Engineer: The target is a bacterial 50S ribosomal protein L11 methyltransferase, or possibly one domain of it.

Target sequence: MTVKALQRALQQRIPNASLCKTSLPLCPSIQLWLLNPDYPQWALDPRDAAALMDEPPYWSFCWASGQVLARYLLDNPALVRDKTLVDFGAGSGVVAIAAKQAGAAVCWALDSDPLALAACAVNANLNQVSLCYASDLDQLPPADIVTLADVFYDADNLPLLAQLKPEFELQIIADSRRKASDFKNFTAHSSVRSHTVPDLDESSEFRQVTIYTQAWSTQR

Starting minibinder, 64 residues: MKDEESKSRYGQFAKLAIGFAYDFVKENAENGDADPEDVRIFLELVEKYKDIVPDSFIVKLLNS

Modelled complex:
């Protein structure tokens, strides 16, 4: 899919919106095609505005947690070098792209939204990396590492942690919303200040992102 | 705090949705083209998502 085709898909949700090539403050080696914040505000009638909330194009943003997780991988290439990594809820693809730049052998962008996977492919090409794509956990080969940025905004996703543990030797979570007690047996690292890109007046308390890691025995 | 946490993600889109609907309704009202159905849908949108956007955003929007 081309960036123009991706932009047309975005416009189905936000008429007259555009994508712009955007540099990331914490990850200057990565550029992404993201929502252009300069679009006209009066282009969306109330019916279209309500429909936006039914299937929000989350992939058109680089969320604060995803940027921090990407920075963490770029700073810690030994964690991913020559490994197979799955980025759960890939969105824009920023984490999977960062993992490839850091030396991962294979990176899977996992997202149930086919437009998110298309965005991942467009952005991977922009950054001259190759990714693998999956829409379902059942399609994944054995992998070493799973990354989860901003997955636990919904508490109903916390049981996922138990389901994923035996499958991956290393789990890396980036989160700004949960308490450390929600991530039992994970090591919490220092919090990092970040921004969602584009920043549409995001609450400052959600800009402090904590990385959590857990290594798991492959005892299967 | 559950609703607070969905606010970072849904909150960005909820702010867009509410703001766009407001601007659309306001522009049409100023042009003499107000549609009561558009106003109703806008008000429903505000009521549905007010808890995941900042109160200051809603107050500023309705006072402008």
């Amino acid at each position: 899919m081309t960036v123009k085709a991706l932009q047309r898909a975005l416009q189905q949700r936000i008429p007259n919106a555009s994508l712009c090539k955007t540099s990331l403050p914490l990850c200057p080696s990565i550029q992404l095609w993201l929502l252009n914040p300069d679009y006209p505000q009066w282009a969306l009638d109330p019916r279209d505005a309500a429909a936006l909330m039914d299937e929000p194009p989350y992939w058109s943003f680089c969320w604060a947690s995803g940027q921090v997780l990407a920075r963490y991988l770029l700073d810690n290439p030994a964690l991913v070098r020559d490994k197979t990594l799955v980025d759960f809820g890939a969105g824009s693809g920023v984490v999977a792209i960062a993992a490839k730049q850091a030396g991962a052998a294979v990176c899977w962008a996992l997202d149930s939204d086919p437009l998110a996977l298309a965005a991942c492919a467009v952005n991977a090409n922009l950054n001259q990396v190759s990714l693998c794509y999956a829409s379902d956990l059942d399609q994944l080969p054995p992998a070493d590492i799973v990354t989860l940025a901003d997955v636990f905004y919904d508490a109903d996703n916390l049981p996922l942690l138990a389901q994923l543990k035996p499958e991956f030797e290393l789990q890396i979570i980036a989160d700004s919303r949960r308490k450390a007690s929600d991530f039992k047996n994970f090591t919490a690292h220092s919090s990092v200040r970040s921004h969602t890109v584009p920043d549409l007046d995001e609450s400052s308390e959600f800009r402090q992102v904590t990385i959590y890691t857990q290594a798991w025995s492959t005892q299967r | 705090m559950k609703d607070e946490e969905s606010k970072s993600r849904y909150g960005q889109f909820a702010k867009l949705a509410i703001g766009f609907a407001y601007d659309f309704v306001k522009e049409n009202a100023e042009n003499g083209d107000a549609d009561p159905e558009d106003v109703r849908i806008f008000l429903e949108l505000v009521e549905k998502y007010k808890d995941i956007v900042p109160d200051s955003f809603i107050v500023k929007l309705l006072n402008s």

What is the site like?

Analyst: It is largely loops and a short helix, rich in nonpolar side chains. The binder's first helix lies along target Leu44, Pro46, Met53, Tyr58 and Trp63, with support from its second helix. All structures and binding effects here are computed rather than measured.

Engineer: What does F13M/F24Y do to the binder?

Analyst: Predicted affinity rises, making this the parent sequence for further mutations. In the first helix, Met13 keeps target Met53, Tyr58 and Trp63 but gives up Pro57 and Phe61, while binder Tyr24 adds target Trp42. Flexible methionine may fit this aromatic patch more easily, but the pose shifts and neither mutation is isolated.

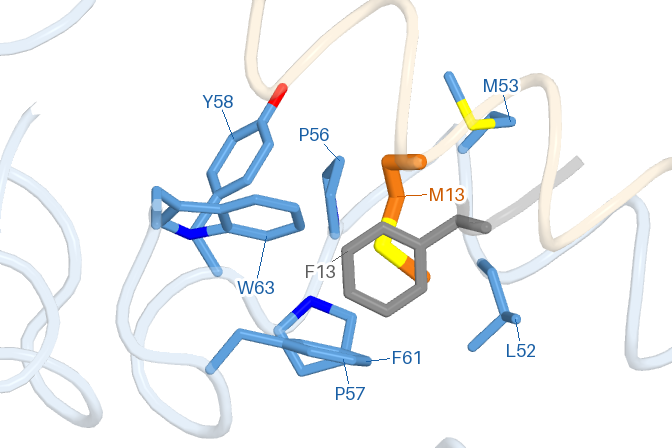
F13M near target Met53, Tyr58 and Trp63, with the old side chain gray, the new one orange and target residues blue. In every panel, a dashed line is a polar contact in that particular model; the text follows the consensus of the predictions, so the two can differ.

Engineer: How about A14S/Y24S/D38S/Y49F?

Analyst: Predicted affinity falls sharply, so the parent sequence stays. Binder Ser14 only grazes target Met53, and binder Ser24 loses the ring's packing along target Trp42 to Pro46. In the second helix, Ser38 gains a hydrogen bond to target Arg47 and Phe49 keeps target Met53. Lost packing plausibly outweighs the new bond.

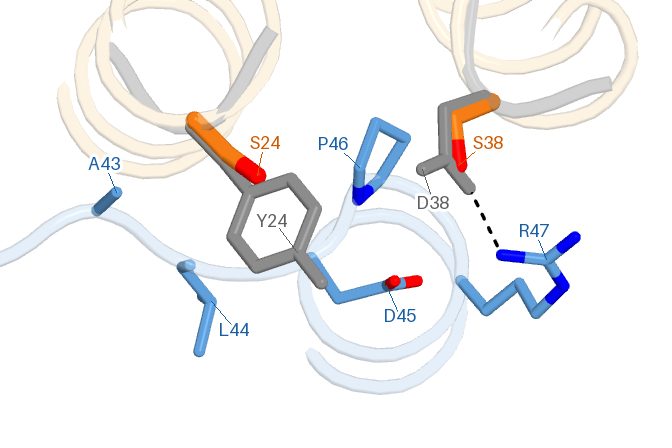
Y24S/D38S near target Leu44, Pro46 and Arg47, with the old binder overlaid on the new pose.

Engineer: And E4N, in the binder's opening loop?

Analyst: It is computed to be favorable and is carried forward. Glu4 only brushes target Arg177, and Asn4 is equally peripheral, near target Asn157 and Leu160. The pose shifts and binder Gln12 gains a hydrogen bond to target Asp150, but the mutated residue's own contacts don't explain the improvement.

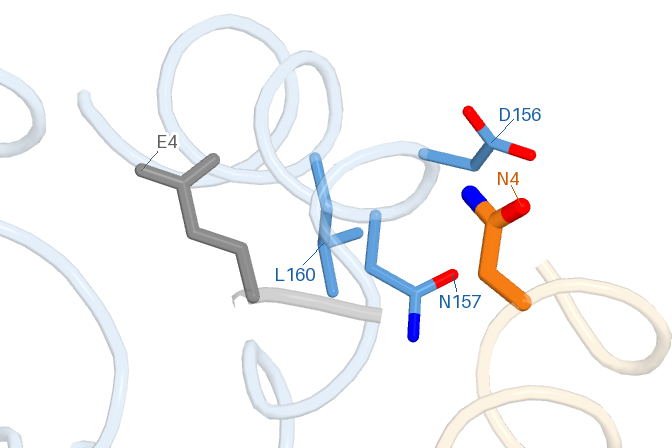
E4N near target Asp156, Asn157 and Leu160, with the old binder overlaid on the new pose.

Engineer: What happens with M13Y/F20Y?

Analyst: The predicted effect is strongly negative, and both are dropped. Binder Tyr13 adds hydrogen bonds to target Ser60 and nearby backbone. However, the binder shifts, and its Tyr20 loses target Tyr39, Gln41, Leu52 and Leu200, keeping Leu44 and gaining Trp42. Fitting the new polar groups may cost nonpolar packing, though either mutation could be responsible.

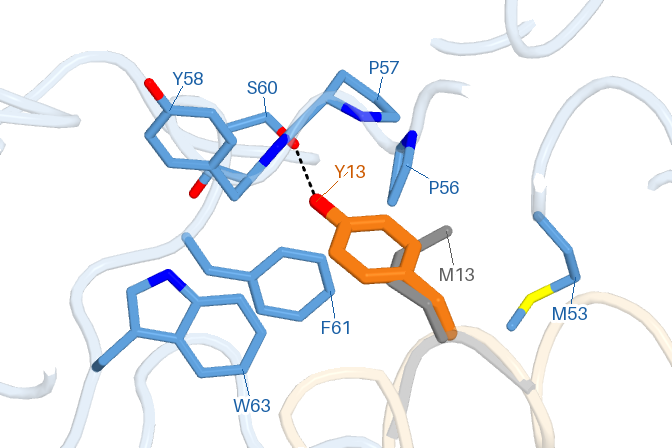
M13Y near target Pro57, Tyr58 and Ser60, with the old binder overlaid on the new pose.

Engineer: What about A21S?

Analyst: Predicted affinity falls steeply, so alanine stays. Either side chain on the first helix rests against target Pro46, but with serine the pose shifts and binder Gln12 loses its bond to target Asp150. A hydroxyl probably suits this spot poorly because the proline ring offers it no hydrogen-bond partner.

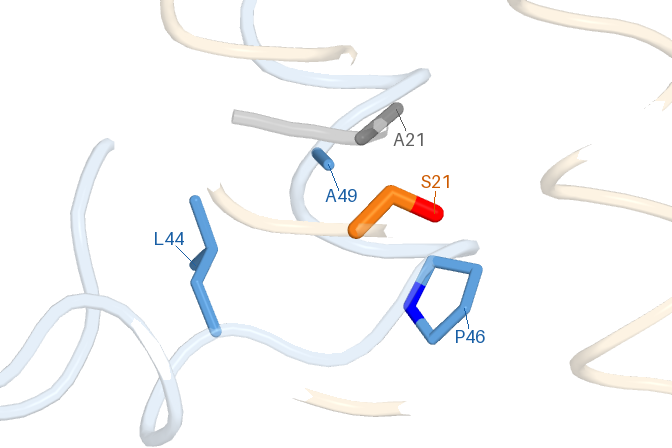
A21S beside target Leu44, Pro46 and Ala49.

Engineer: How does D23H fare?

Analyst: The predicted effect is positive, and it joins the parent sequence. On the first helix, Asp23 simply touches target Gln41, whereas His23 also hydrogen-bonds to it and reaches target Trp42. Histidine likely suits this loop by offering both a polar group and a flat ring.

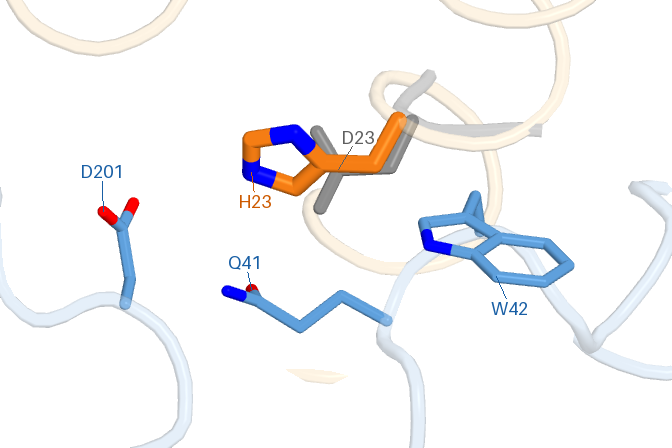
D23H with target Gln41, Trp42 and Asp201.

Engineer: What does P54E do?

Analyst: Predicted affinity is essentially unchanged, and proline stays. In this binder loop, glutamate keeps the contact with target Arg177, adding a hydrogen bond to Tyr153 and a salt bridge to Arg207. It also approaches target Glu205, whose like charge may cancel those gains.

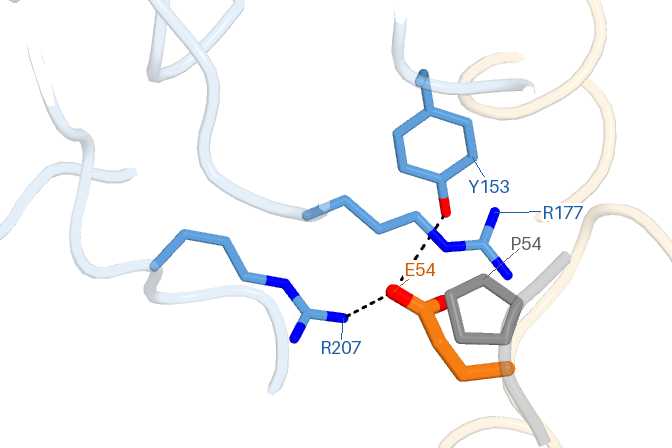
P54E with target Tyr153, Arg177 and Arg207.

Engineer: And E5D?

Analyst: It is computed to be neutral and isn't adopted. From the binder's opening loop, either acid touches target Phe88 and hydrogen-bonds to the Ser112 backbone. The shorter aspartate adds a bond to that serine's side chain, with no evident benefit.

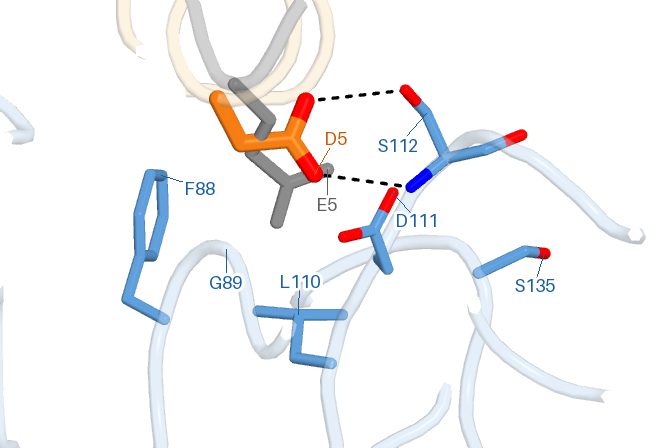
E5D near target Phe88 and Ser112.

Engineer: How does the variant A14V/Y49M/F57W/L61I compare?

Analyst: It is computed to be highly unfavorable and is discarded. Binder Val14 nearly loses target Met53, which binder Met49 still contacts. In the third helix, position 57 remains marginal and position 61 has no lasting target contact. Branched valine may fit poorly or weaken its helix, but the cause isn't isolated.

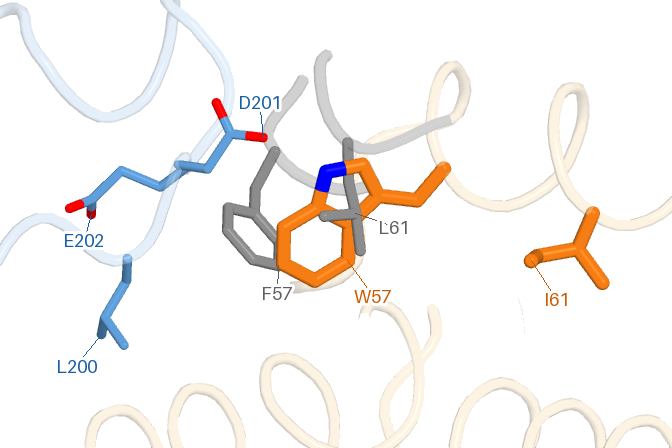
F57W/L61I with target Leu200, Asp201 and Glu202, and the old binder overlaid on the new pose.

Engineer: What about R9M/L16W/E27H/Y49M?

Analyst: Predicted affinity rises, and all four enter the parent sequence. Where binder Leu16 touches target Phe61 and Trp63, Trp16 in the shifted pose spans target Ile14, Leu35, Tyr39, Leu44, Leu52 and Leu200. Binder Met9 keeps target Tyr58 and trades a hydrogen bond to the Gly89 backbone for contact with Trp63. Binder His27 and Met49 retain target Trp42 and Met53, respectively. Broader hydrophobic burial is a plausible reason, though the credit belongs to the set.

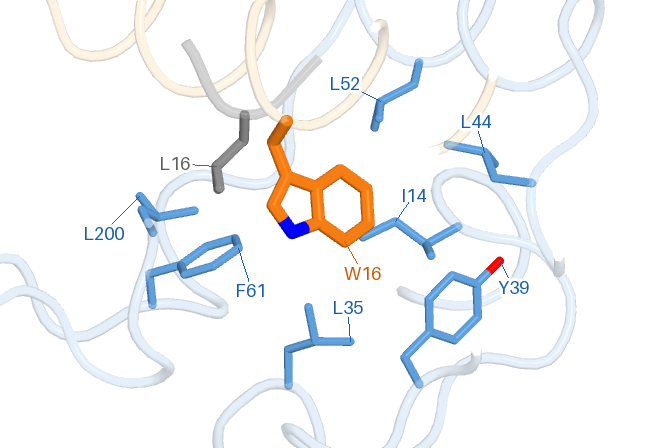
L16W among target Ile14, Leu35, Tyr39, Leu44, Leu52, Phe61 and Leu200.

Engineer: What comes of Y24N?

Analyst: Predicted affinity holds level, and tyrosine stays. Binder Asn24 loses target Pro46 but still touches Trp42, Leu44 and Asp45, and it hydrogen-bonds to the Trp42 backbone. That bond may compensate for the missing ring.

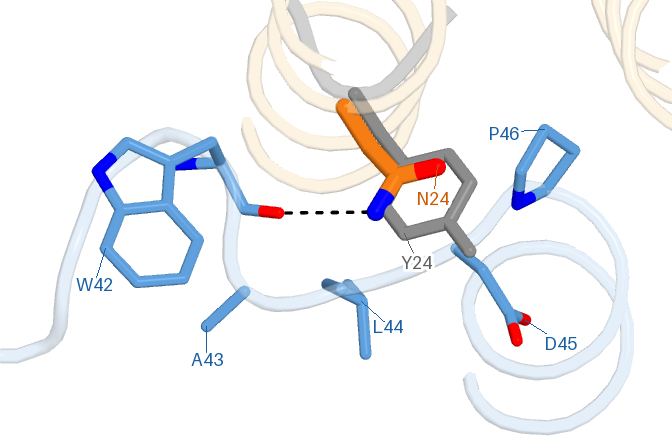
Y24N along target Trp42 through Pro46.

Engineer: And Y10S/Q12A/A14W/Y24F?

Analyst: Predicted affinity falls a long way, so none is kept. Binder Ser10 gives up tyrosine's packing against target Met53 and Pro56. Binder Ala12 adds target Leu200 and Glu202, while binder Trp14 and Phe24 keep their predecessors' partners. The lost ring at 10 or the added bulk at 14 could be to blame.

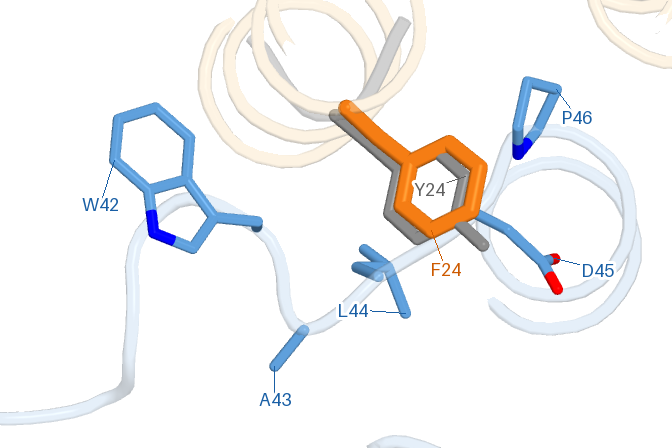
Y24F beside target Trp42, Leu44, Asp45 and Pro46.

Engineer: What does I41S do in the second helix?

Analyst: The predicted effect is negligible, and isoleucine remains. Serine keeps target Pro46 and replaces packing against Arg47 with a hydrogen bond, while binder Asp38 gains a salt bridge to that arginine. This spot seems to accept either chemistry.

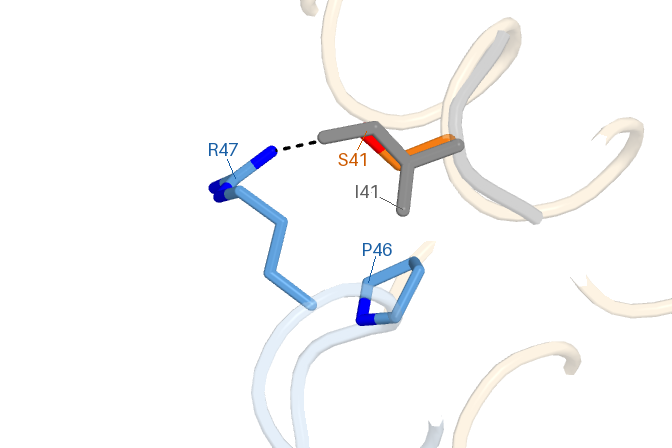
I41S beside target Pro46 and Arg47.

Engineer: How about M9Q/A14T/A21Q/H27W?

Analyst: The predicted effect is severely negative, leaving the parent sequence in place. The binder can't be positioned reliably, so its new contacts are unknown. The replaced residues face target Tyr58, Trp63, Met53, Pro46 and Trp42, and added polarity or bulk may disrupt that fit.

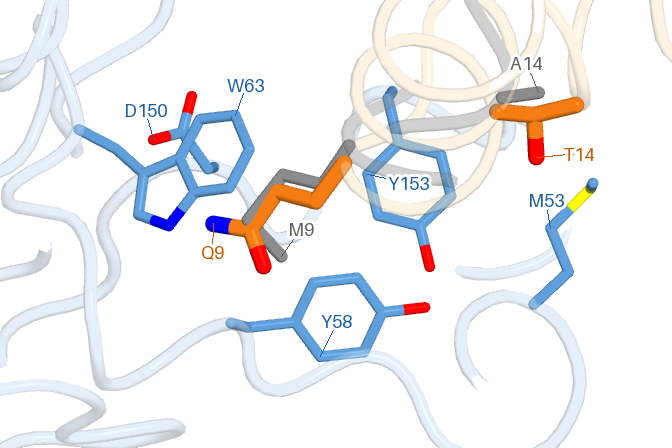
M9Q/A14T with target Met53, Tyr58 and Trp63.

Engineer: And K7P/M9P/W16F/H27Y?

Analyst: Predicted affinity hardly moves, and the variant isn't adopted. Binder Pro7 exchanges target Arg177 and Phe206 for Arg207, losing a backbone hydrogen bond, while binder Pro9 adds target Asp150 and Tyr153. Binder Phe16 keeps tryptophan's partners except target Leu44, and binder Tyr27 still meets target Trp42. Gains and losses may balance.

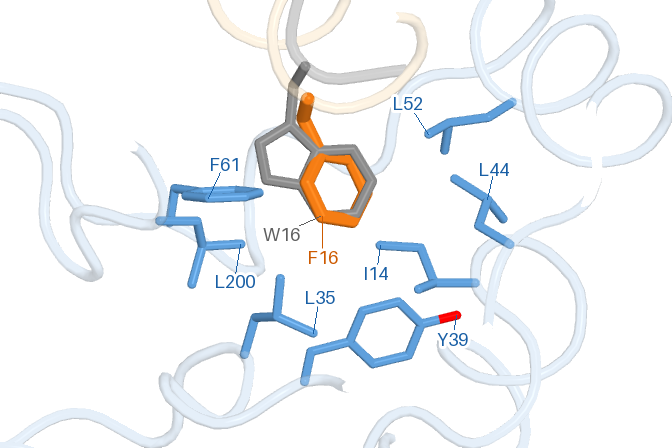
W16F among target Ile14, Leu35, Tyr39, Leu44, Leu52 and Leu200.

Engineer: Which design comes out best overall?

Analyst: The one carrying E4N/R9M/F13M/L16W/D23H/F24Y/E27H/Y49M. It is computed to be far more favorable than the start, with a confidently modelled interface.

Final sequence: MKDNESKSMYGQMAKWAIGFAYHYVKHNAENGDADPEDVRIFLELVEKMKDIVPDSFIVKLLNS

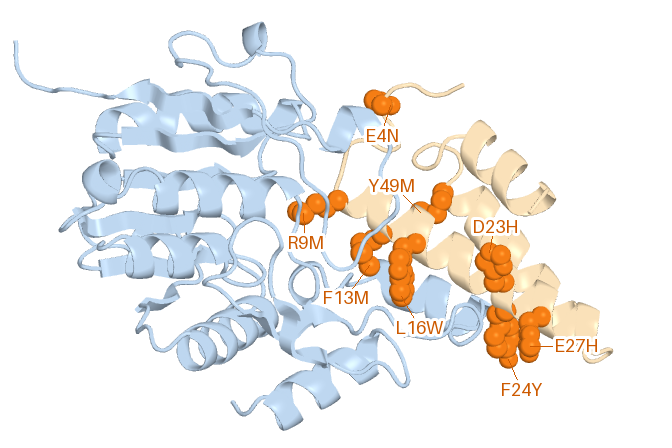
The final complex, with the target pale blue, the binder pale orange and side chains that differ from the start as orange spheres.

Engineer: So what does this target want from a binder?

Analyst: The predictions favor a first helix with a broad, mostly nonpolar face. That means methionines at binder positions 9 and 13 against target Tyr58 and Trp63, an aromatic ring at 16 near target Leu35 and Leu52, and retention of binder Tyr10 and Phe20, although all of these are judged only in combinations.

Along the target's Gln41 and Trp42 loop, they favor histidine at binder position 23, with tyrosine or a hydrogen-bonding asparagine at 24. Binder Asn4 is also favored, for unclear reasons.

They favor keeping alanine at binder positions 14 and 21, facing target Met53 and Pro46, and avoiding larger or polar replacements. Serine alone at 21 is predicted to be very costly, as is every variant that alters 14, though always alongside other mutations. Extra polar contacts from binder positions 5, 41 and 54 bring no predicted gain.